# A nanobody against a Bacillota hydrolase

The binder covers a patch of helices and loops on a hydrolase from Bacillota, where aromatic and aliphatic side chains lie among polar groups and exposed backbone. Every structure and every effect on binding described here is computed, not measured.

Target sequence: MLKLFDYINIPRLTNDFKTDIKKMYVQNNKQNVFEHVENVAAMNVEIANMFGLDINLCEVSAYCHDIAAIIRPIDMLNYVKDQNLYLDASEEQHPFLLHQRFSAMITKEIFKINDEKILSAIMHHTTLKANPSRYDMALFVADKLAWDQGGTPPFYQIVKNSLNESLDLASLAYIDFIFTNNMILSPHKWLSDAYQWLKEYVLHNKS

Starting nanobody sequence: EVQLVESGGGLVQAGGSLRLSCVASGIDVSLVALAWYRQPPGNERDWVATITPKKTLYADSVKGRFTVSRDNAKNTLYLQMNSLEPEDTATYYCWDFLREIWGQGTLVTVSS

The two are predicted to dock like this:
Amino acid sequence: MLKLFDYINIPRLTNDFKTDIKKMYVQNNKQNVFEHVENVAAMNVEIANMFGLDINLCEVSAYCHDIAAIIRPIDMLNYVKDQNLYLDASEEQHPFLLHQRFSAMITKEIFKINDEKILSAIMHHTTLKANPSRYDMALFVADKLAWDQGGTPPFYQIVKNSLNESLDLASLAYIDFIFTNNMILSPHKWLSDAYQWLKEYVLHNKS
Amino acid sequence: EVQLVESGGGLVQAGGSLRLSCVASGIDVSLVALAWYRQPPGNERDWVATITPKKTLYADSVKGRFTVSRDNAKNTLYLQMNSLEPEDTATYYCWDFLREIWGQGTLVTVSS
């Protein structure tokens, strides 16, 4: 897949994942994205400790989650169309949204990481999904809380407070902020599905 | 390609007013969530205001003094800043929520 994008520099891979993933970002002029993923990794490890998740799985998924930033969004869209793959209306309108899917593909194909918890978390880190795993929710929330543009975004406090209770409530707090404030006019189907599932799940488990 | 270009920054005395502009290309400002952030000298960026297709949201520190708006015909986001204080001194950035794209910023200096 990546060989179809002639502007991408693929480093010689070793058996040292952290060195290799850093080279992949830096050699493709994405040092700033690498700094972001470091912050997300620190946050996802913190979340893993809070909820008893596998620290290594959370760290690896965070380092890989934005690796598709090396691909121009229009090229991701053209690839999906050329391969006749599923395309959500929101992805066609905002090709950037494909980066979660392409990051999962790069993680599997280039870094040979086949753990389904890692791949699912990366695949859904922007949109989440219905019936998400704890690893899906951890990376989703970590990415929002490790917001490294500086300052405190408007959703930060409600998500952080909800995280003290559960991953489900933290995930729902963010998605509820998106929908109630119309932050996204035409949301990705996976995000809509996640919202409906989490609302039903929380209601059903309120006892 | 999506681009955001801020302008309208400058030097203003405390109590004064200033209007910032953010001209967008590659998106339709009426259909997206856009925000203003500011970065005081030597500090992190702080959220100021957000406009969505249906709502406006403001940080507590600017409520009642700042107004975010848009002109759909010009594809432009505005920040009207009134009753400016020295603490409002910062580089002001326009930001696209979904695409996570920043403009280059425009400097506002409020003198006492």

Numbering runs sequentially along each chain, without an antibody numbering scheme. Substitutions are always in the binder, and each variant is compared with the parent, the best design so far.

## Aspartate 28 to leucine, alanine 33 to valine

In CDR1, Asp28 makes no lasting target contact, while Ala33 rests against target Met183. The modelled interaction gets much weaker, and no reliable pose emerges. Branched valine may crowd Met183, but the substitutions cannot be separated.

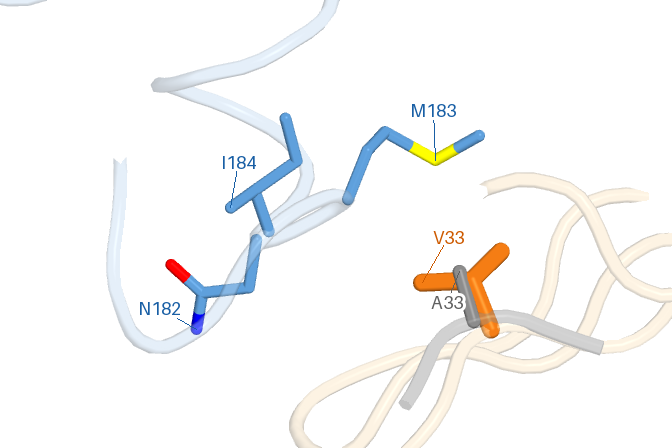
Alanine 33 to valine near target Asn182, Met183 and Ile184, with the old side chain gray, the new one orange and target residues blue. In every panel, a dashed line is a polar contact in that particular model; some don't hold up in repeat predictions, and the text doesn't count them.

## Leucine 57 to tyrosine

Leu57 in CDR2 lies against target Phe177 and Asn181. Tyrosine is predicted to weaken binding greatly. It finds no steady partner, the pose shifts, and binder Thr50 and Lys55 lose contacts. The ring probably fits poorly here.

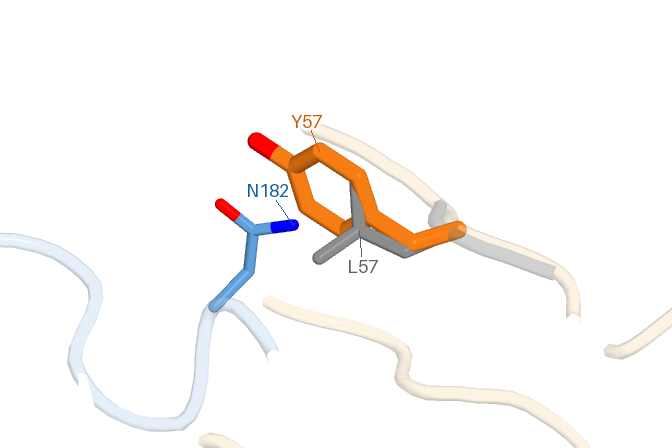
Leucine 57 to tyrosine near target Asn182, with the old binder laid onto the new pose.

## Phenylalanine 97 to isoleucine

Phe97 in CDR3 nestles among target Ile178, Met183 and Ile184. With isoleucine, the modelled interaction gets far weaker and the pose becomes uncertain. Hydrophobicity alone seems insufficient without the broad ring.

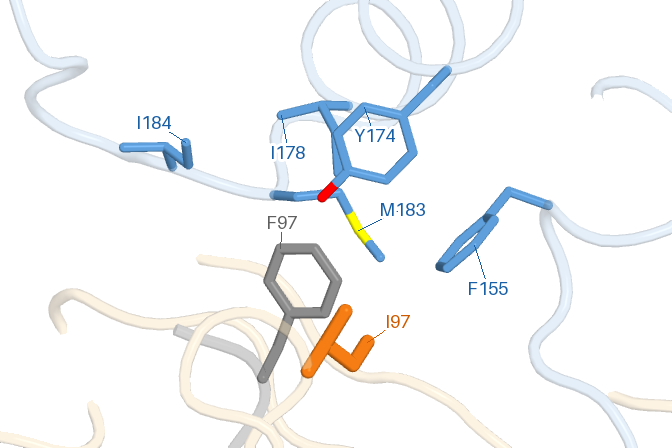
Phenylalanine 97 to isoleucine among target Phe155, Tyr174, Ile178, Met183 and Ile184.

## Lysine 55 to glutamate, phenylalanine 97 to isoleucine

Lys55 in CDR2 touches target Asn181 and hydrogen-bonds to the Thr180 backbone, while Phe97 fills its hydrophobic site. The pair is predicted to weaken binding severely, leaving no dependable pose. Isoleucine does this alone, so the charge reversal's effect is unknown.

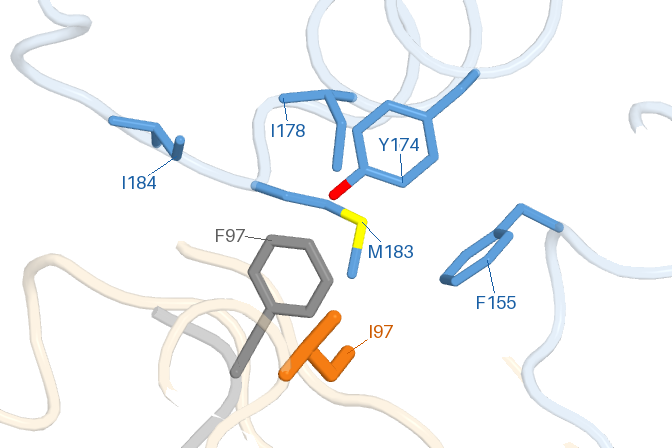
Phenylalanine 97 to isoleucine beside target Ile178, Met183 and Ile184.

## Leucine 98 to phenylalanine, arginine 99 to lysine

Both CDR3 residues meet target His94, Leu98 by packing and Arg99 through a hydrogen bond. The modelled interaction gets much weaker, with no trustworthy placement. The ring may be too bulky, or lysine may replace arginine poorly.

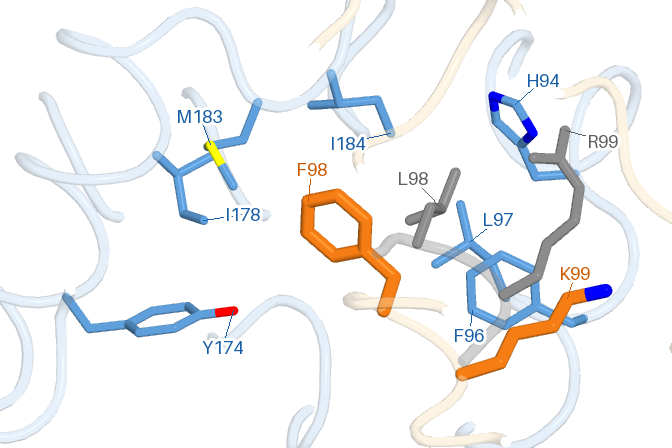
Leucine 98 to phenylalanine and arginine 99 to lysine near target His94, Phe96 and Leu97.

## Leucine 98 to histidine, arginine 99 to lysine

The same partners of target His94 change, now with a polar ring at 98. This too is predicted to weaken binding sharply, and the pose is unresolved. Both variants combine a ring with lysine, so either could be responsible.

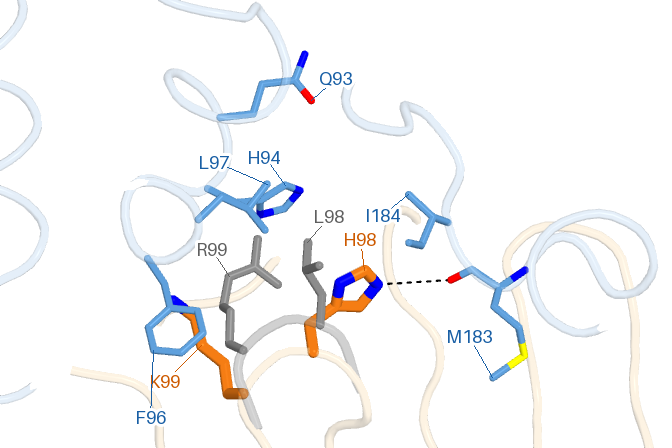
Leucine 98 to histidine and arginine 99 to lysine near target Gln93, His94 and Phe96.

## Leucine 31 to isoleucine, arginine 99 to phenylalanine

Leu31 in CDR1 touches target Leu185, and Arg99 bonds to target His94. The modelled interaction gets far weaker. Ile31 adds target Gln93, His94 and a backbone bond with Leu185, while Phe99 meets target Phe96. However, binder Leu57 loses its contacts and binder Trp102 its bond to target Gln149, which may outweigh those gains.

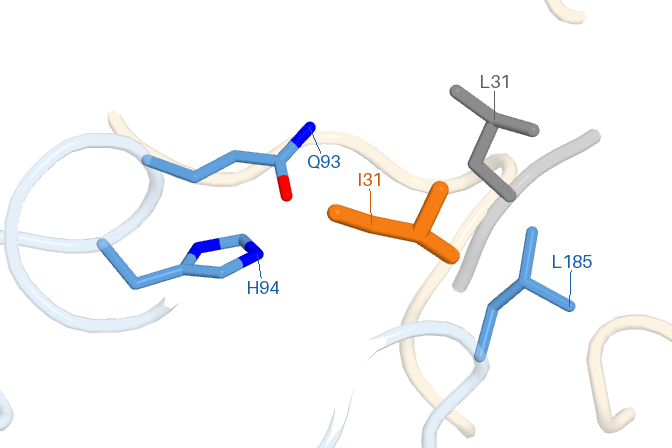
Leucine 31 to isoleucine beside target Gln93, His94 and Leu185.

## Leucine 31 to asparagine, tryptophan 95 to methionine

Leu31 contacts target Leu185, while Trp95 in CDR3 lies against target Trp147. Predicted binding weakens greatly. Asn31 only grazes Leu185, Met95 still reaches Trp147, and binder Leu98 leaves target His94. Losing the aromatic pairing is one plausible cause.

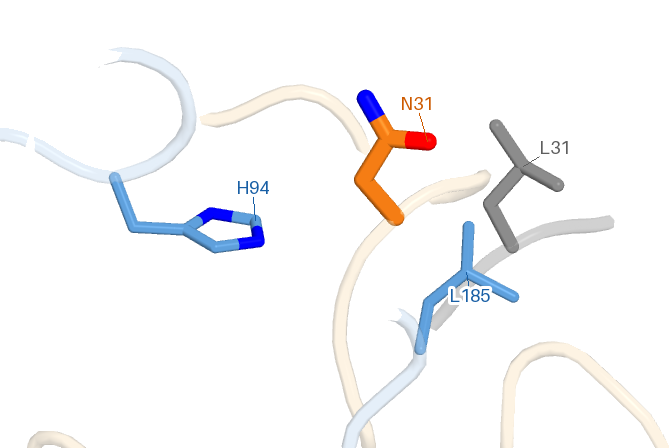
Leucine 31 to asparagine near target His94 and Leu185.

## Arginine 99 to histidine

Arg99 supplies a hydrogen bond to target His94. With histidine, the modelled interaction gets stronger, and this variant becomes the parent. His99 packs against target Phe96, while binder Leu31 and Ala33 gain backbone bonds with target Leu185 and Met183, respectively. A compact polar ring may seat the binder better. The earlier Phe99 also reaches Phe96, so that contact alone is no explanation.

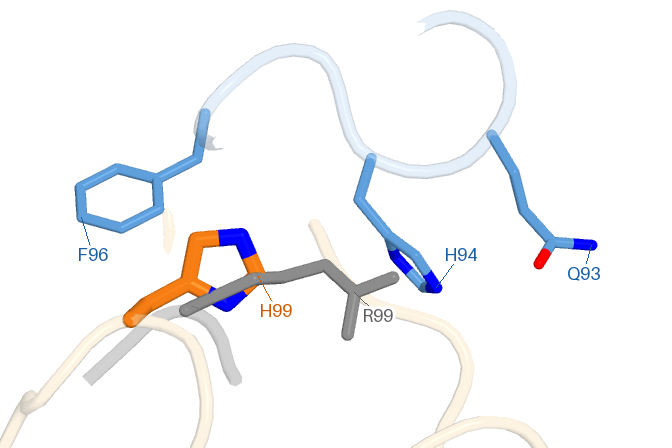
Arginine 99 to histidine near target Gln93, His94 and Phe96.

## Leucine 57 to histidine

In this parent, Leu57 touches target Asn181. Histidine is predicted to weaken binding greatly. It scarcely reaches Asn181, and framework contacts with target Trp147, Gly150 and Pro154 disappear. As with tyrosine, a ring here seems to disturb the wider interface.

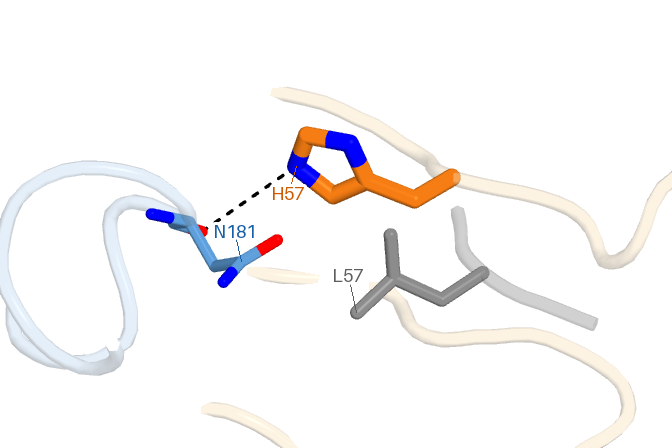
Leucine 57 to histidine beside target Asn181.

## Alanine 33 to tyrosine, proline 53 to serine

Ala33 packs and backbone-bonds with target Met183, while Pro53 in CDR2 touches target Leu185. The modelled interaction gets much weaker, without a credible pose. Position 33 may lack room, although neither enlargement there is tested alone.

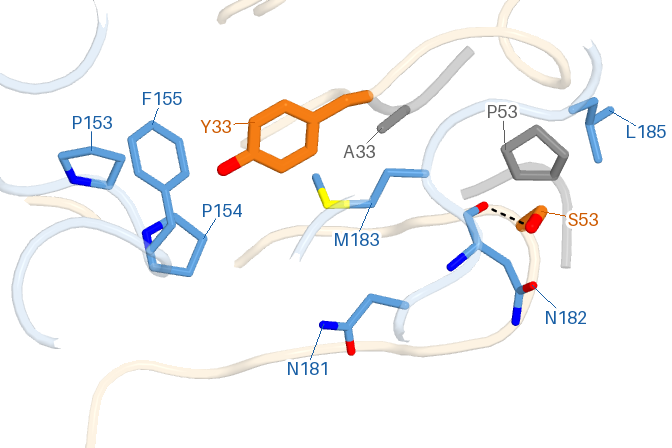
Alanine 33 to tyrosine and proline 53 to serine near target Pro154, Met183 and Leu185.

## Leucine 31 to serine

Leu31 now touches target Gln93 and His94 and bonds to the Leu185 backbone. Predicted binding is essentially unchanged, and the parent stays. Ser31 keeps only the backbone bond, suggesting that side-chain packing here contributes little.

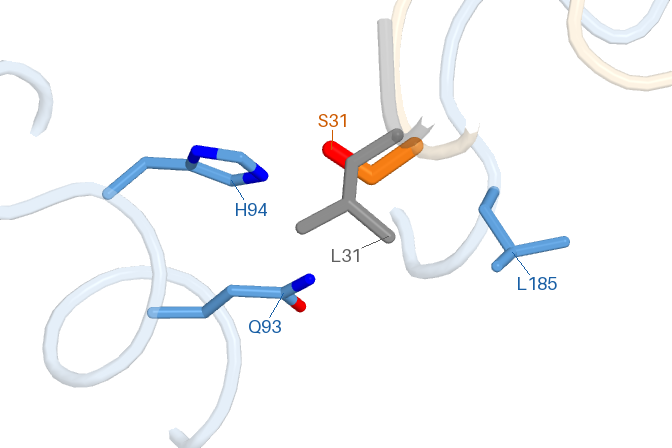
Leucine 31 to serine near target Gln93, His94 and Leu185.

## Threonine 50 to phenylalanine, proline 53 to phenylalanine

In CDR2, Thr50 contacts target Met183 and Pro53 target Leu185. The modelled interaction stays about level, so neither substitution is kept. Phe50 adds target Pro154. Phe53 spans target Asn182 through Leu185 and, unlike proline, has a backbone NH available as it bonds with Asn182. CDR1 loses its backbone bonds with Met183 and Leu185, perhaps cancelling the gain.

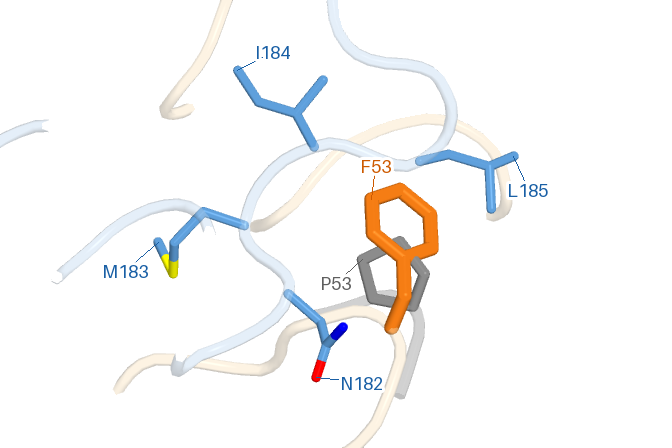
Proline 53 to phenylalanine along target Asn182, Met183, Ile184 and Leu185.

## Leucine 31 to isoleucine, leucine 98 to isoleucine

Leu31 meets target Gln93, His94 and Leu185, while Leu98 touches target His94 and Leu97. Predicted binding holds steady, as does the parent. Ile31 adds packing with Leu185, and Ile98 trades Leu97 for target Ile184. This tolerance points toward Phe99 as the earlier liability, though the parents differ.

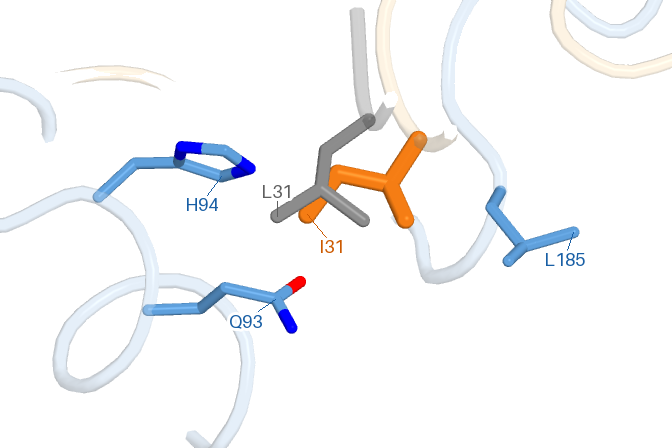
Leucine 31 to isoleucine against target Gln93, His94 and Leu185.

## Proline 53 to phenylalanine, lysine 54 to serine

Pro53 touches target Leu185, and Lys54 lies against target Asn182. Together the substitutions are predicted to strengthen binding, and both carry forward. Phe53 repeats its broad packing and backbone bond, again with the loss of CDR1 bonds, while Ser54 hydrogen-bonds to Asn182. The short hydroxyl side chain may complement the ring, but neither is tested alone.

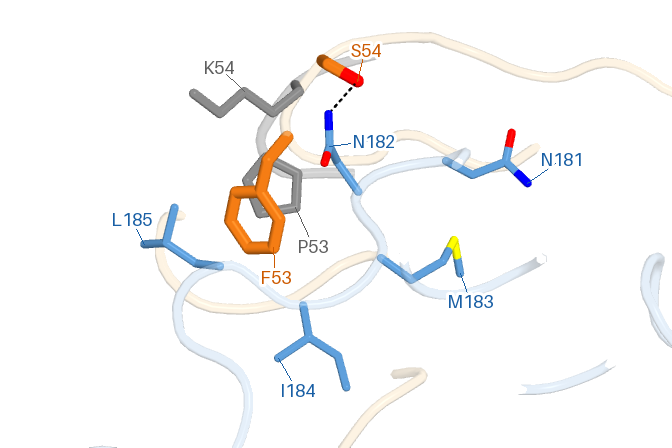
Proline 53 to phenylalanine and lysine 54 to serine along target Asn181 through Leu185.

## Leucine 57 to methionine, leucine 98 to methionine

Leu57 contacts target Asn181, and Leu98 target His94. The modelled interaction gets stronger, and both methionines enter the parent. Met57 retains Asn181, while Met98 reaches target His94, Leu97 and Ile184, though binder Lys55 loses its bond to target Thr180. Flexible, unbranched chains may fit these sites better, with the credit undivided.

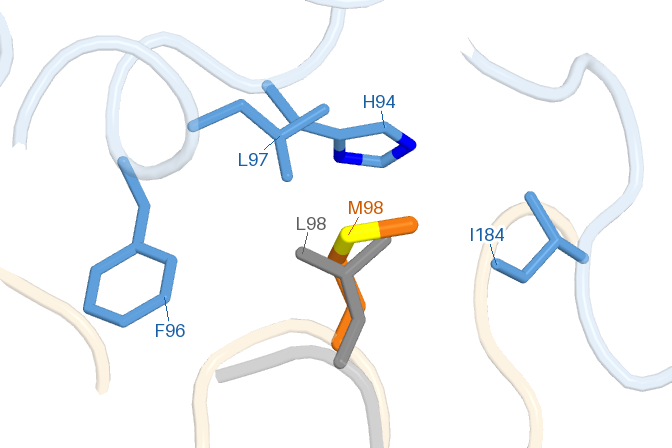
Leucine 98 to methionine among target His94, Phe96, Leu97 and Ile184.

## Valine 32 to isoleucine, phenylalanine 97 to histidine

Val32 in CDR1 brushes target His94, while Phe97 packs with target Ile178, Met183 and Ile184. The pair is predicted to weaken binding and is dropped. Ile32 remains peripheral, and His97 keeps only Met183. A smaller, polar ring probably suits this hydrophobic site less well.

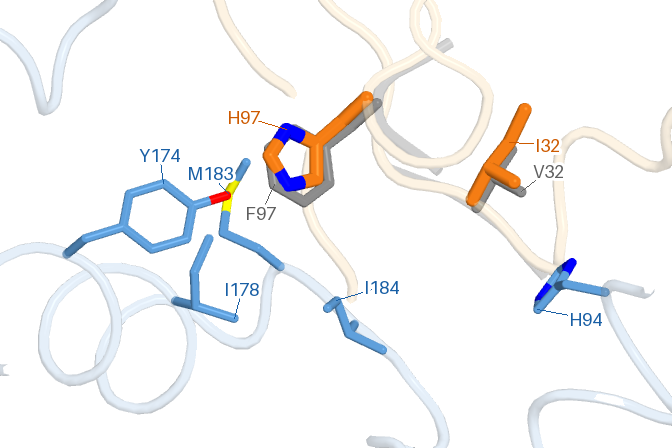
Phenylalanine 97 to histidine and valine 32 to isoleucine near target His94, Ile178, Met183 and Ile184.

## The resulting design

The best design carries Phe53, Ser54, Met57, Met98 and His99. Its modelled interaction is far stronger than the starting nanobody's, and its interface is predicted with confidence.

Final sequence: EVQLVESGGGLVQAGGSLRLSCVASGIDVSLVALAWYRQPPGNERDWVATITFSKTMYADSVKGRFTVSRDNAKNTLYLQMNSLEPEDTATYYCWDFMHEIWGQGTLVTVSS

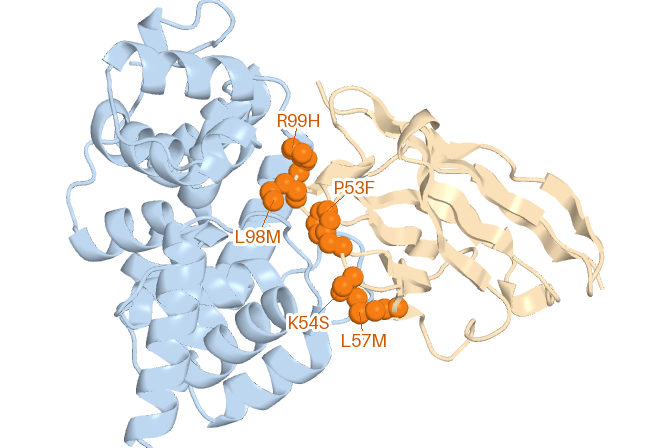
The final complex, with the target pale blue, the binder pale orange and substituted side chains as orange spheres.

## What this target wants

The predictions favor a large hydrophobic ring at binder position 97, against target Ile178, Met183 and Ile184, and histidine at 99, beside target Phe96. They also favor two pairs: Phe53 with Ser54, giving packing and hydrogen bonds along target Asn182 through Leu185, and flexible methionines at 57 and 98.

Binder Trp95, Tyr37 and Trp102 hold target Trp147, while framework Glu44, Arg45 and Trp47 meet the target loop from Gln149 to Pro154. These contacts persist, though none is tested alone. Position 31 tolerates even serine.

The predictions argue against rings at 57 and isoleucine at 97. Less certainly, because they appear only in pairs, they disfavor larger residues at 33, methionine at 95, histidine at 97, rings at 98, and lysine or phenylalanine at 99. Binder Glu100 ends up near target Asp143, a possible charge repulsion that remains untested.